# Side-chain changes in a minibinder for a copper(I)-binding protein

The target is a copper(I)-binding protein from Caulobacterales.

Target sequence: MNRFALAFAAALTFTAPAYAGDYRVGGIEIRHPWTRPARAGANGVGYLTLVNVGGKPVKLLMVQSPAARAVTVHQTSQEGGISSMRPVTGPLKIAPGASVAFAPGGYHLMLTGLTRAQAVGGKVPLTLVFDGGRRIRIELAVESGAPKAGAAPAAADPMADMHHDH

Starting minibinder: QLPVDEFIKGPDPDEIFVIAYLFAAKTLDVVNILEAEFKYNPKKGIIRAIYEDKKGKRRVKDLPEKEVMLDELNQ

Backbone model:
Amino acid sequence: MNRFALAFAAALTFTAPAYAGDYRVGGIEIRHPWTRPARAGANGVGYLTLVNVGGKPVKLLMVQSPAARAVTVHQTSQEGGISSMRPVTGPLKIAPGASVAFAPGGYHLMLTGLTRAQAVGGKVPLTLVFDGGRRIRIELAVESGAPKAGAAPAAADPMADMHHDH
Amino acid sequence: QLPVDEFIKGPDPDEIFVIAYLFAAKTLDVVNILEAEFKYNPKKGIIRAIYEDKKGKRRVKDLPEKEVMLDELNQ
């Protein structure tokens, strides 16, 4: 049924995004944005993969959310049995065709001062601000601590109620 | 309810730092928690915060892991 497939592969998942699925706006793709449950007043972490599917370099300048007092980029690393976490200062640069993964034990978004509790099945709104005046609204899906990205419900097709720029 | 040691076992290694961030913001004289750095030594059971205090001085403070985690469990 061609219209259904063209309406989308949408039949795969819309309205019912298996996750806050992928977003594609202006040469930037954002895959599997998710977070863990957290209590109000605590801090949270956010994970996603940024992909530059365009022909020019892009820079992530900042991230904002009405659900947190601040959103910052941090990086965790390990050396000699010591784990370290540091803020990433300055823009995060993504070359054409490159991707940056925010995953446990590496880059993550720190959501400082959550204004409300985040429960499984909930969503956390974010705005990613890129150079060139680009802003992309997404939602982190609050997940129960699922295994690494490959184990998340496959082919989350998140379209209907996601913040797709459309 | 989770024991403290099982609380640390999650698949997300960032969680101890998320909790320590909140603890440090409440208990240390830090001017900007968003610029603080943290190091976790599991053998010693300490979380080291590296930060600027409100007088502008760089400080290093060792936080007992158990104290940080018990504070979170009591929220």

Every structure and binding verdict here comes from computation, with no experimental measurement behind it.

## Design 1

Is the effect of D to M at binder position 12 on affinity positive, negative, or null?

Prediction: Strongly negative. In the starting binder, loop residue D12 forms a salt bridge with target R36, hydrogen-bonds to target Y47 and rests against target P104. With methionine, the binder cannot be placed reliably, which suggests that this spot needs a polar group. The starting binder remains the parent, the best design so far and the base for further changes.

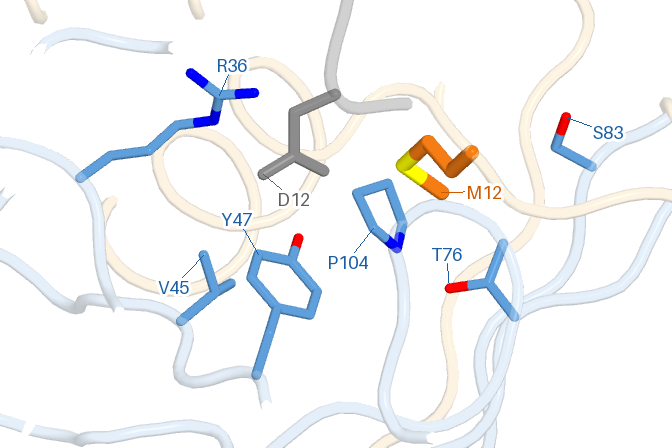
D to M at position 12, overlaid on the parent's pose, with the old side chain gray, the new one orange and target residues, including R36, Y47 and P104, blue. Only one of the repeated predictions is pictured each time, with dashes for its possible hydrogen bonds; the text follows the consensus of the predictions, so the two can differ.

## Design 2

Would N to L at position 41, together with E to R at position 72, strengthen the binder's grip?

Prediction: No, the grip weakens greatly, and the parent stays. Binder N41 lies against target I82, and binder E72 forms a salt bridge with target R39. The variant has no dependable binding pose. Repulsion between two arginines is a plausible cause, but neither change is tested alone.

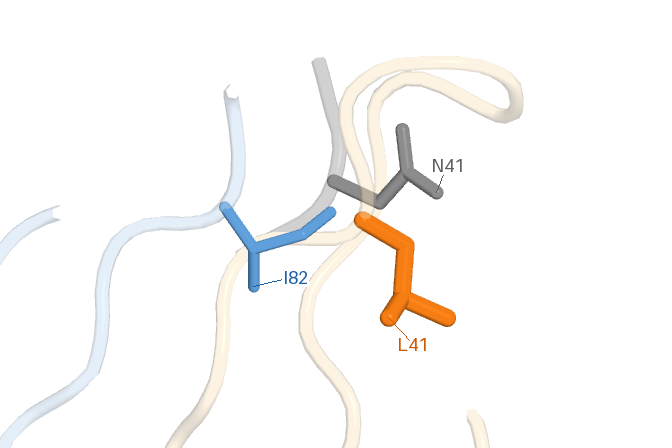
N to L at position 41, overlaid on the parent's pose beside target I82.

## Design 3

If I introduce M to D at binder position 69, does binding go down?

Prediction: Yes, it drops sharply, so the change is discarded. M69, in the binder's third helix, has no lasting contact with the target, yet replacing it leaves the complex uncertain. Contacts do not explain this; a charge in place of a hydrophobic side chain may disturb the binder's own fold.

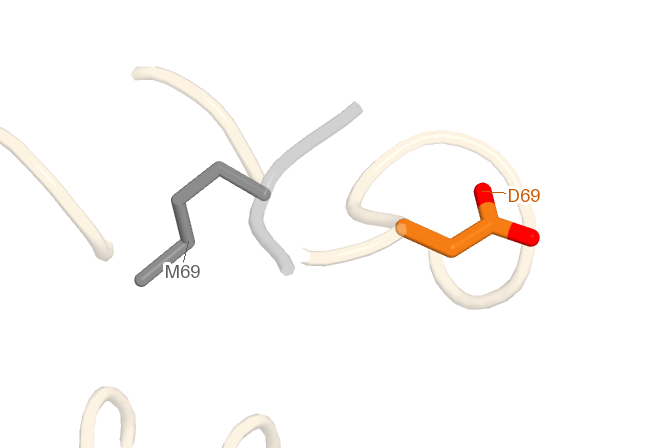
M to D at position 69, overlaid on the parent's pose, with no target residue near enough to draw.

## Design 4

What does P to V at binder position 13 do to the interaction?

Prediction: It tightens the interaction, and this design becomes the parent. In the binder's second helix, P13 leans on target P104 and G105, whereas V13 meets target S83 as the binder repositions. Valine restores a backbone NH and removes proline's ring constraint, which may let the helix settle more comfortably.

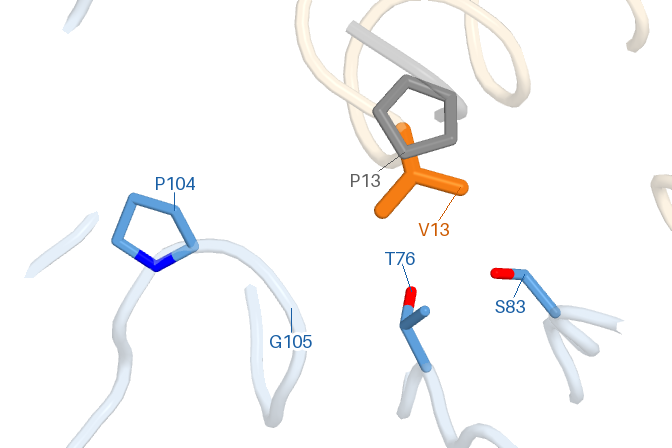
P to V at position 13, with target T76, S83, P104 and G105.

## Design 5

How does G to F at binder position 10 look for binding?

Prediction: Poor; binding deteriorates, and glycine stays. G10, in the binder's first helix, only grazes target A154. Phenylalanine finds no stable partner, and the binder moves on the target. The position may depend on glycine's small size or backbone freedom.

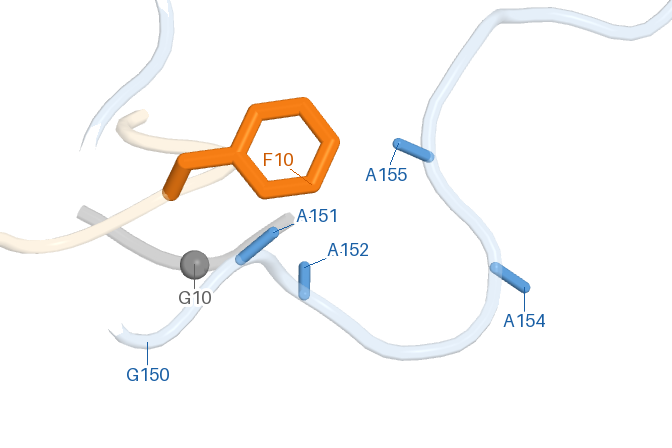
G to F at position 10, with target G150, A151, A152, A154 and A155.

## Design 6

Relative to the parent, would Y to A at binder position 21 raise or lower binding?

Prediction: Raise it, most likely, making this the new parent. Y21, in the binder's second helix, presses against target H74, M85 and M110, while alanine just brushes target N43 and M110. Since less contact does better, the ring may have been crowding this part of the target's sheet.

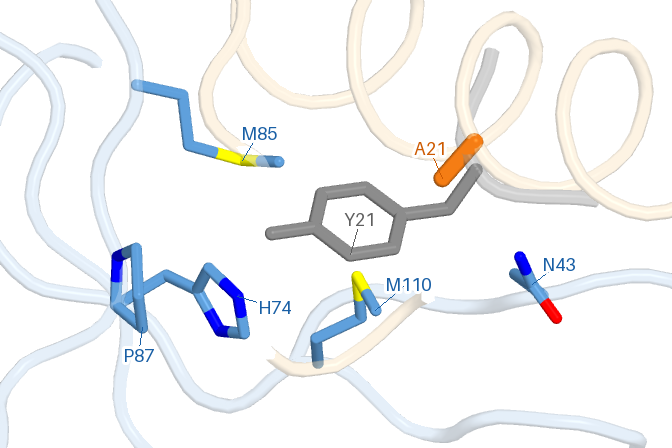
Y to A at position 21, with target N43, H74, M85 and M110.

## Design 7

Is the effect of L to Q at binder position 22 positive, negative, or null?

Prediction: Essentially null, so the parent is kept. Like leucine, glutamine reaches from the second helix to target A42, and it adds a hydrogen bond to the backbone of target N43. Binder L34 also picks up target T72. The new bond may only repay the cost of drawing an amide out of water.

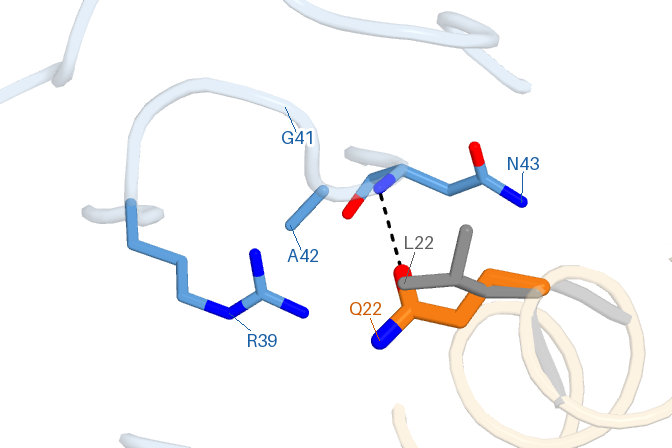
L to Q at position 22, with target R39, G41, A42 and N43.

## Design 8

Would P to L at position 11, plus D to N at position 12, strengthen the binder's grip?

Prediction: Yes, binding strengthens, and both changes pass into the new parent. Binder loop position 11 has no persistent target contact either way. The parent's D12 only skims target R36, Y47, P104 and K148, but N12 hydrogen-bonds to Y47 and sits against P104.

The binder also shifts: its G10 backbone gains a hydrogen bond to target R36, its D14 gains one to target H108, and its E72 settles against target R39. A neutral amide, a freer loop or both could be responsible.

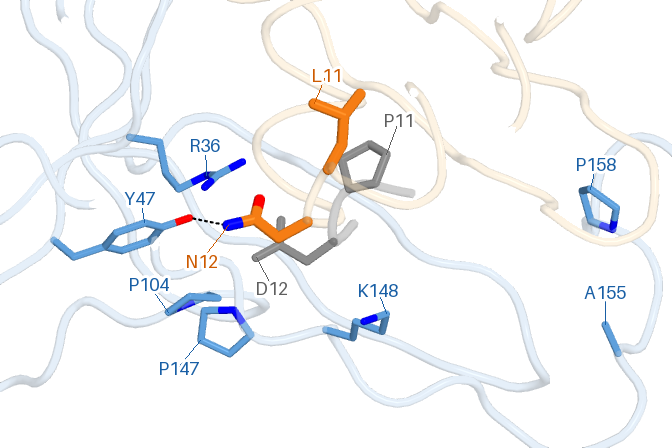
P to L at position 11 and D to N at position 12, with target residues including R36, Y47 and P104.

## Design 9

If I introduce L to Q at binder position 34, does binding go down?

Prediction: No, it holds steady. This loop residue trades contact with target T112 for contact with target T72. Threonine has both a methyl and a hydroxyl group, which may explain why this patch accepts greasy and polar partners alike. The parent keeps leucine.

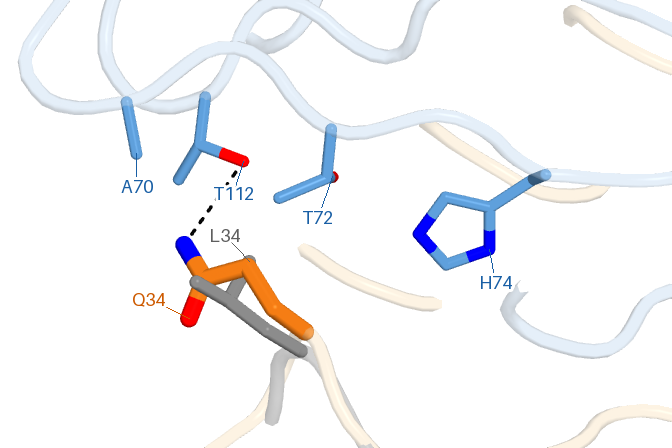
L to Q at position 34, with target A70, T72, H74 and T112.

## Design 10

What does A to T at binder position 21 do to the interaction?

Prediction: Nothing notable; the interaction holds. Threonine makes fuller contact with target M110, which alanine touches only lightly. There appears to be room for a modest side chain but little reward for filling it, and alanine stays.

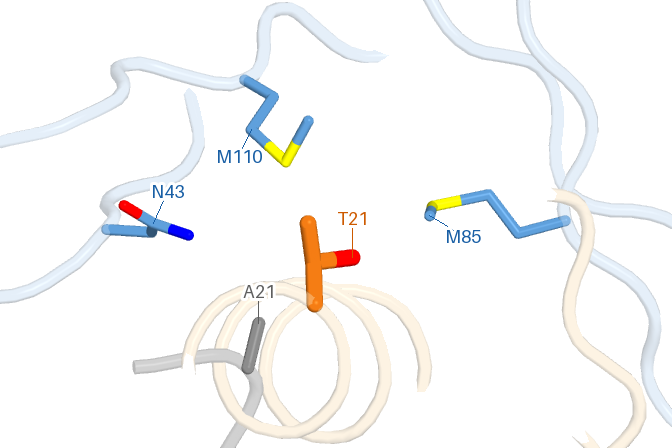
A to T at position 21, with target N43, M85 and M110.

## Design 11

How does E to K at binder position 35 look for binding?

Prediction: Unremarkable, with binding about the same. Either side chain at this loop position makes only glancing contact with target P87. Neither has a charged partner on the target, which probably explains why reversing the charge matters so little. The change is not kept.

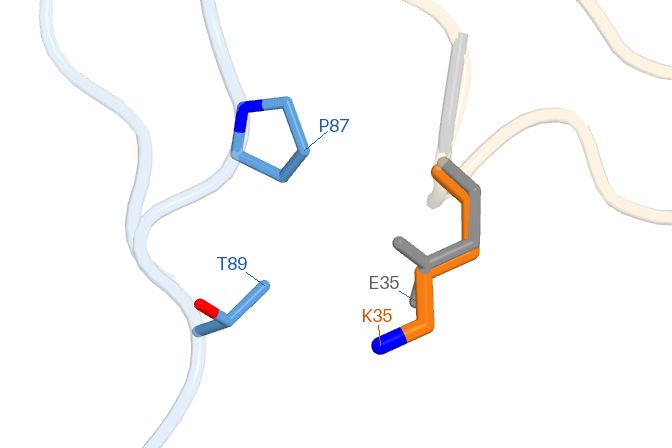
E to K at position 35, with target P87 and T89.

## Design 12

Would L to G at binder position 22, with L to N at position 34, raise or lower binding?

Prediction: Neither; binding likely stays level, and the parent stands. Binder G22 gives up leucine's contact with target A42 and scarcely reaches target N43. Binder N34 hydrogen-bonds to target T112, where leucine simply rested, lies against target T72 and bonds through its backbone to target H74. Both changes may be neutral, or a loss may offset a gain.

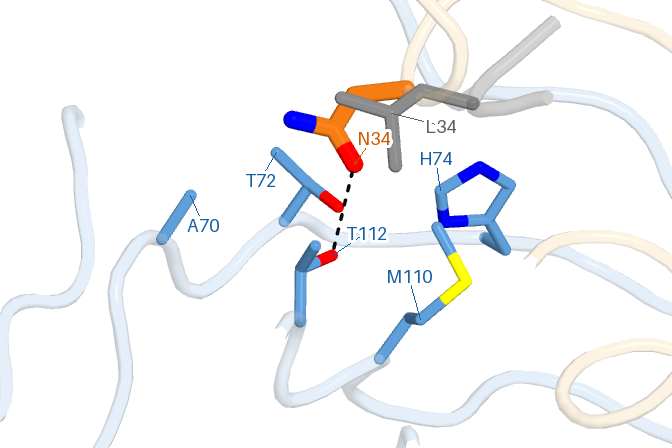
L to N at position 34, with target residues including T72, H74 and T112.

## Design 13

Is the effect of V to Y at binder position 13, combined with F to V at position 38, positive, negative, or null?

Prediction: Negative by a wide margin, so both are dropped. Binder V13 lightly touches target T76, Q78, S83 and G105. F38, in the binder's first strand, lies against target M85 and shares a backbone hydrogen bond with it. No trustworthy complex emerges for the variant. Tyrosine may be too bulky, or valine too short to cover M85, but the effects cannot be separated.

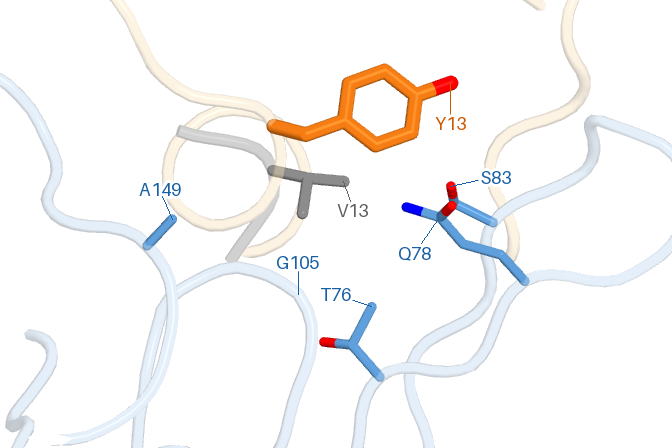
V to Y at position 13, with target T76, Q78, S83 and G105.

## Design 14

Would A to N at position 21 strengthen the binder's grip?

Prediction: No, binding stays roughly where it was. Asparagine engages target M110 more fully than alanine, while binder E37 loses its salt bridge to target R86. As with threonine, a compact polar residue seems to fit here. The parent retains alanine.

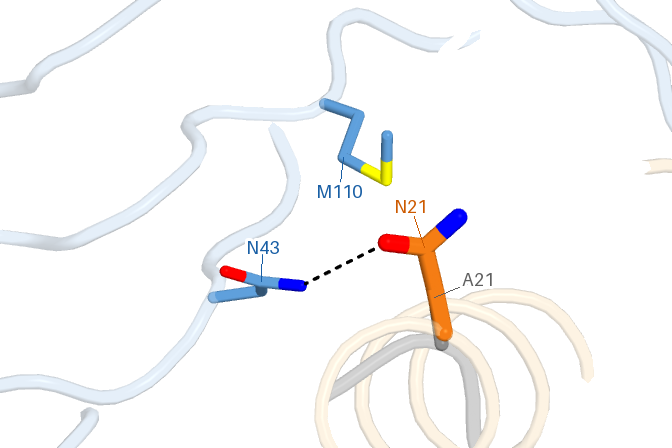
A to N at position 21, with target N43 and M110.

## Design 15

If I introduce D to P at binder position 5 and L to A at position 22, does binding go down?

Prediction: No, it holds steady, and neither change is adopted. Position 5, in the first helix, makes no sustained target contact before or after. Binder A22 loses target A42 and just grazes target N43, and binder E72 no longer lies snugly against target R39. Leucine's contact with A42 again looks dispensable.

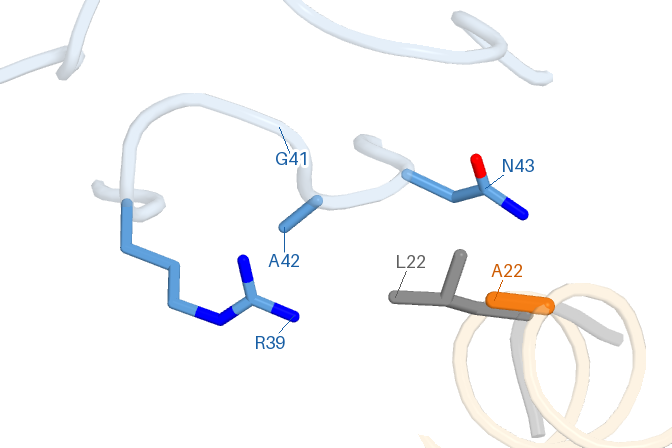
L to A at position 22, with target R39, G41, A42 and N43.

## Design 16

What does E to Q at binder position 15 do to the interaction?

Prediction: Very little; the interaction holds. Both side chains extend from the second helix to lie against target R36 and V45. Glutamine replaces the salt bridge to R36 with a hydrogen bond, suggesting that a neutral partner of similar length is enough. Glutamate stays in the parent.

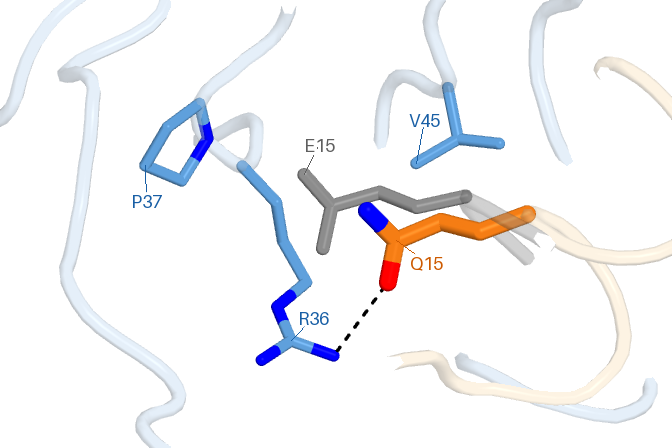
E to Q at position 15, with target R36, P37 and V45.

## Design 17

How does L to I at binder position 34 look for binding?

Prediction: Unremarkable, with binding essentially unchanged. Isoleucine contacts target T72 in place of T112, and its backbone hydrogen-bonds to target H74. This loop seems to have several equally good ways to meet the target, and the parent stays.

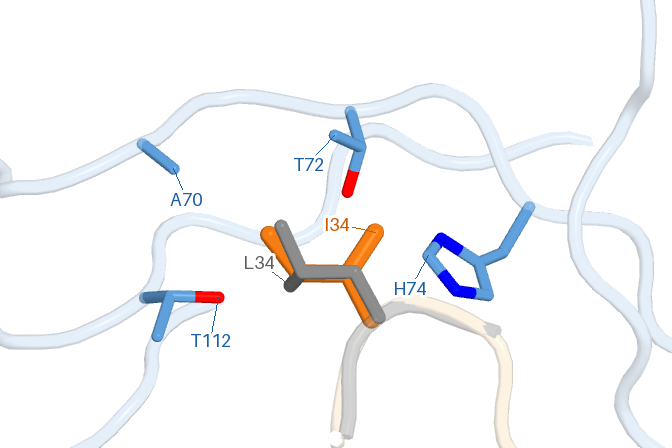
L to I at position 34, with target A70, T72, H74 and T112.

## Which design ranks highest?

Design 8 does, with predicted binding far better than the start. It carries P to L at position 11, D to N at position 12, P to V at position 13 and Y to A at position 21.

Its sequence: QLPVDEFIKGLNVDEIFVIAALFAAKTLDVVNILEAEFKYNPKKGIIRAIYEDKKGKRRVKDLPEKEVMLDELNQ

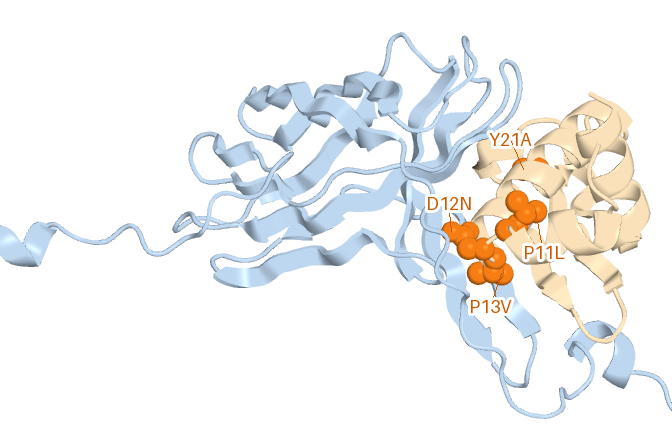
The whole final complex, with the target pale blue, the binder pale orange and side chains that differ from the start as orange spheres.

## What does this target want from a binder?

The predictions favor a helix laid against the target's sheet, beside a strand whose F38 and Y40 pair with the backbone of target M85 and S83. On the helix, binder F17 and V18 supply hydrophobic cover for target M85, V45 and M110, while binder D14 hydrogen-bonds to target Y47, T76, G105 and H108. These helix residues are never varied, so their importance is inferred from the modelled structure.

Among the varied binder positions, the predictions favor glycine at 10, a polar partner for target Y47 at 12, valine over proline at 13, glutamate or glutamine facing target R36 at 15, and a compact residue at 21. Positions 22, 34 and 35 are tolerant, and extra hydrogen bonds at 22 and 34 bring no computed gain.

They disfavor aromatic bulk at 10 or 21, methionine at 12 and aspartate at 69. Tyrosine at 13 with valine at 38, and leucine at 41 with arginine at 72, fare badly as pairs, so the cautious choice keeps binder V13, F38, N41 and an acidic residue opposite target R39.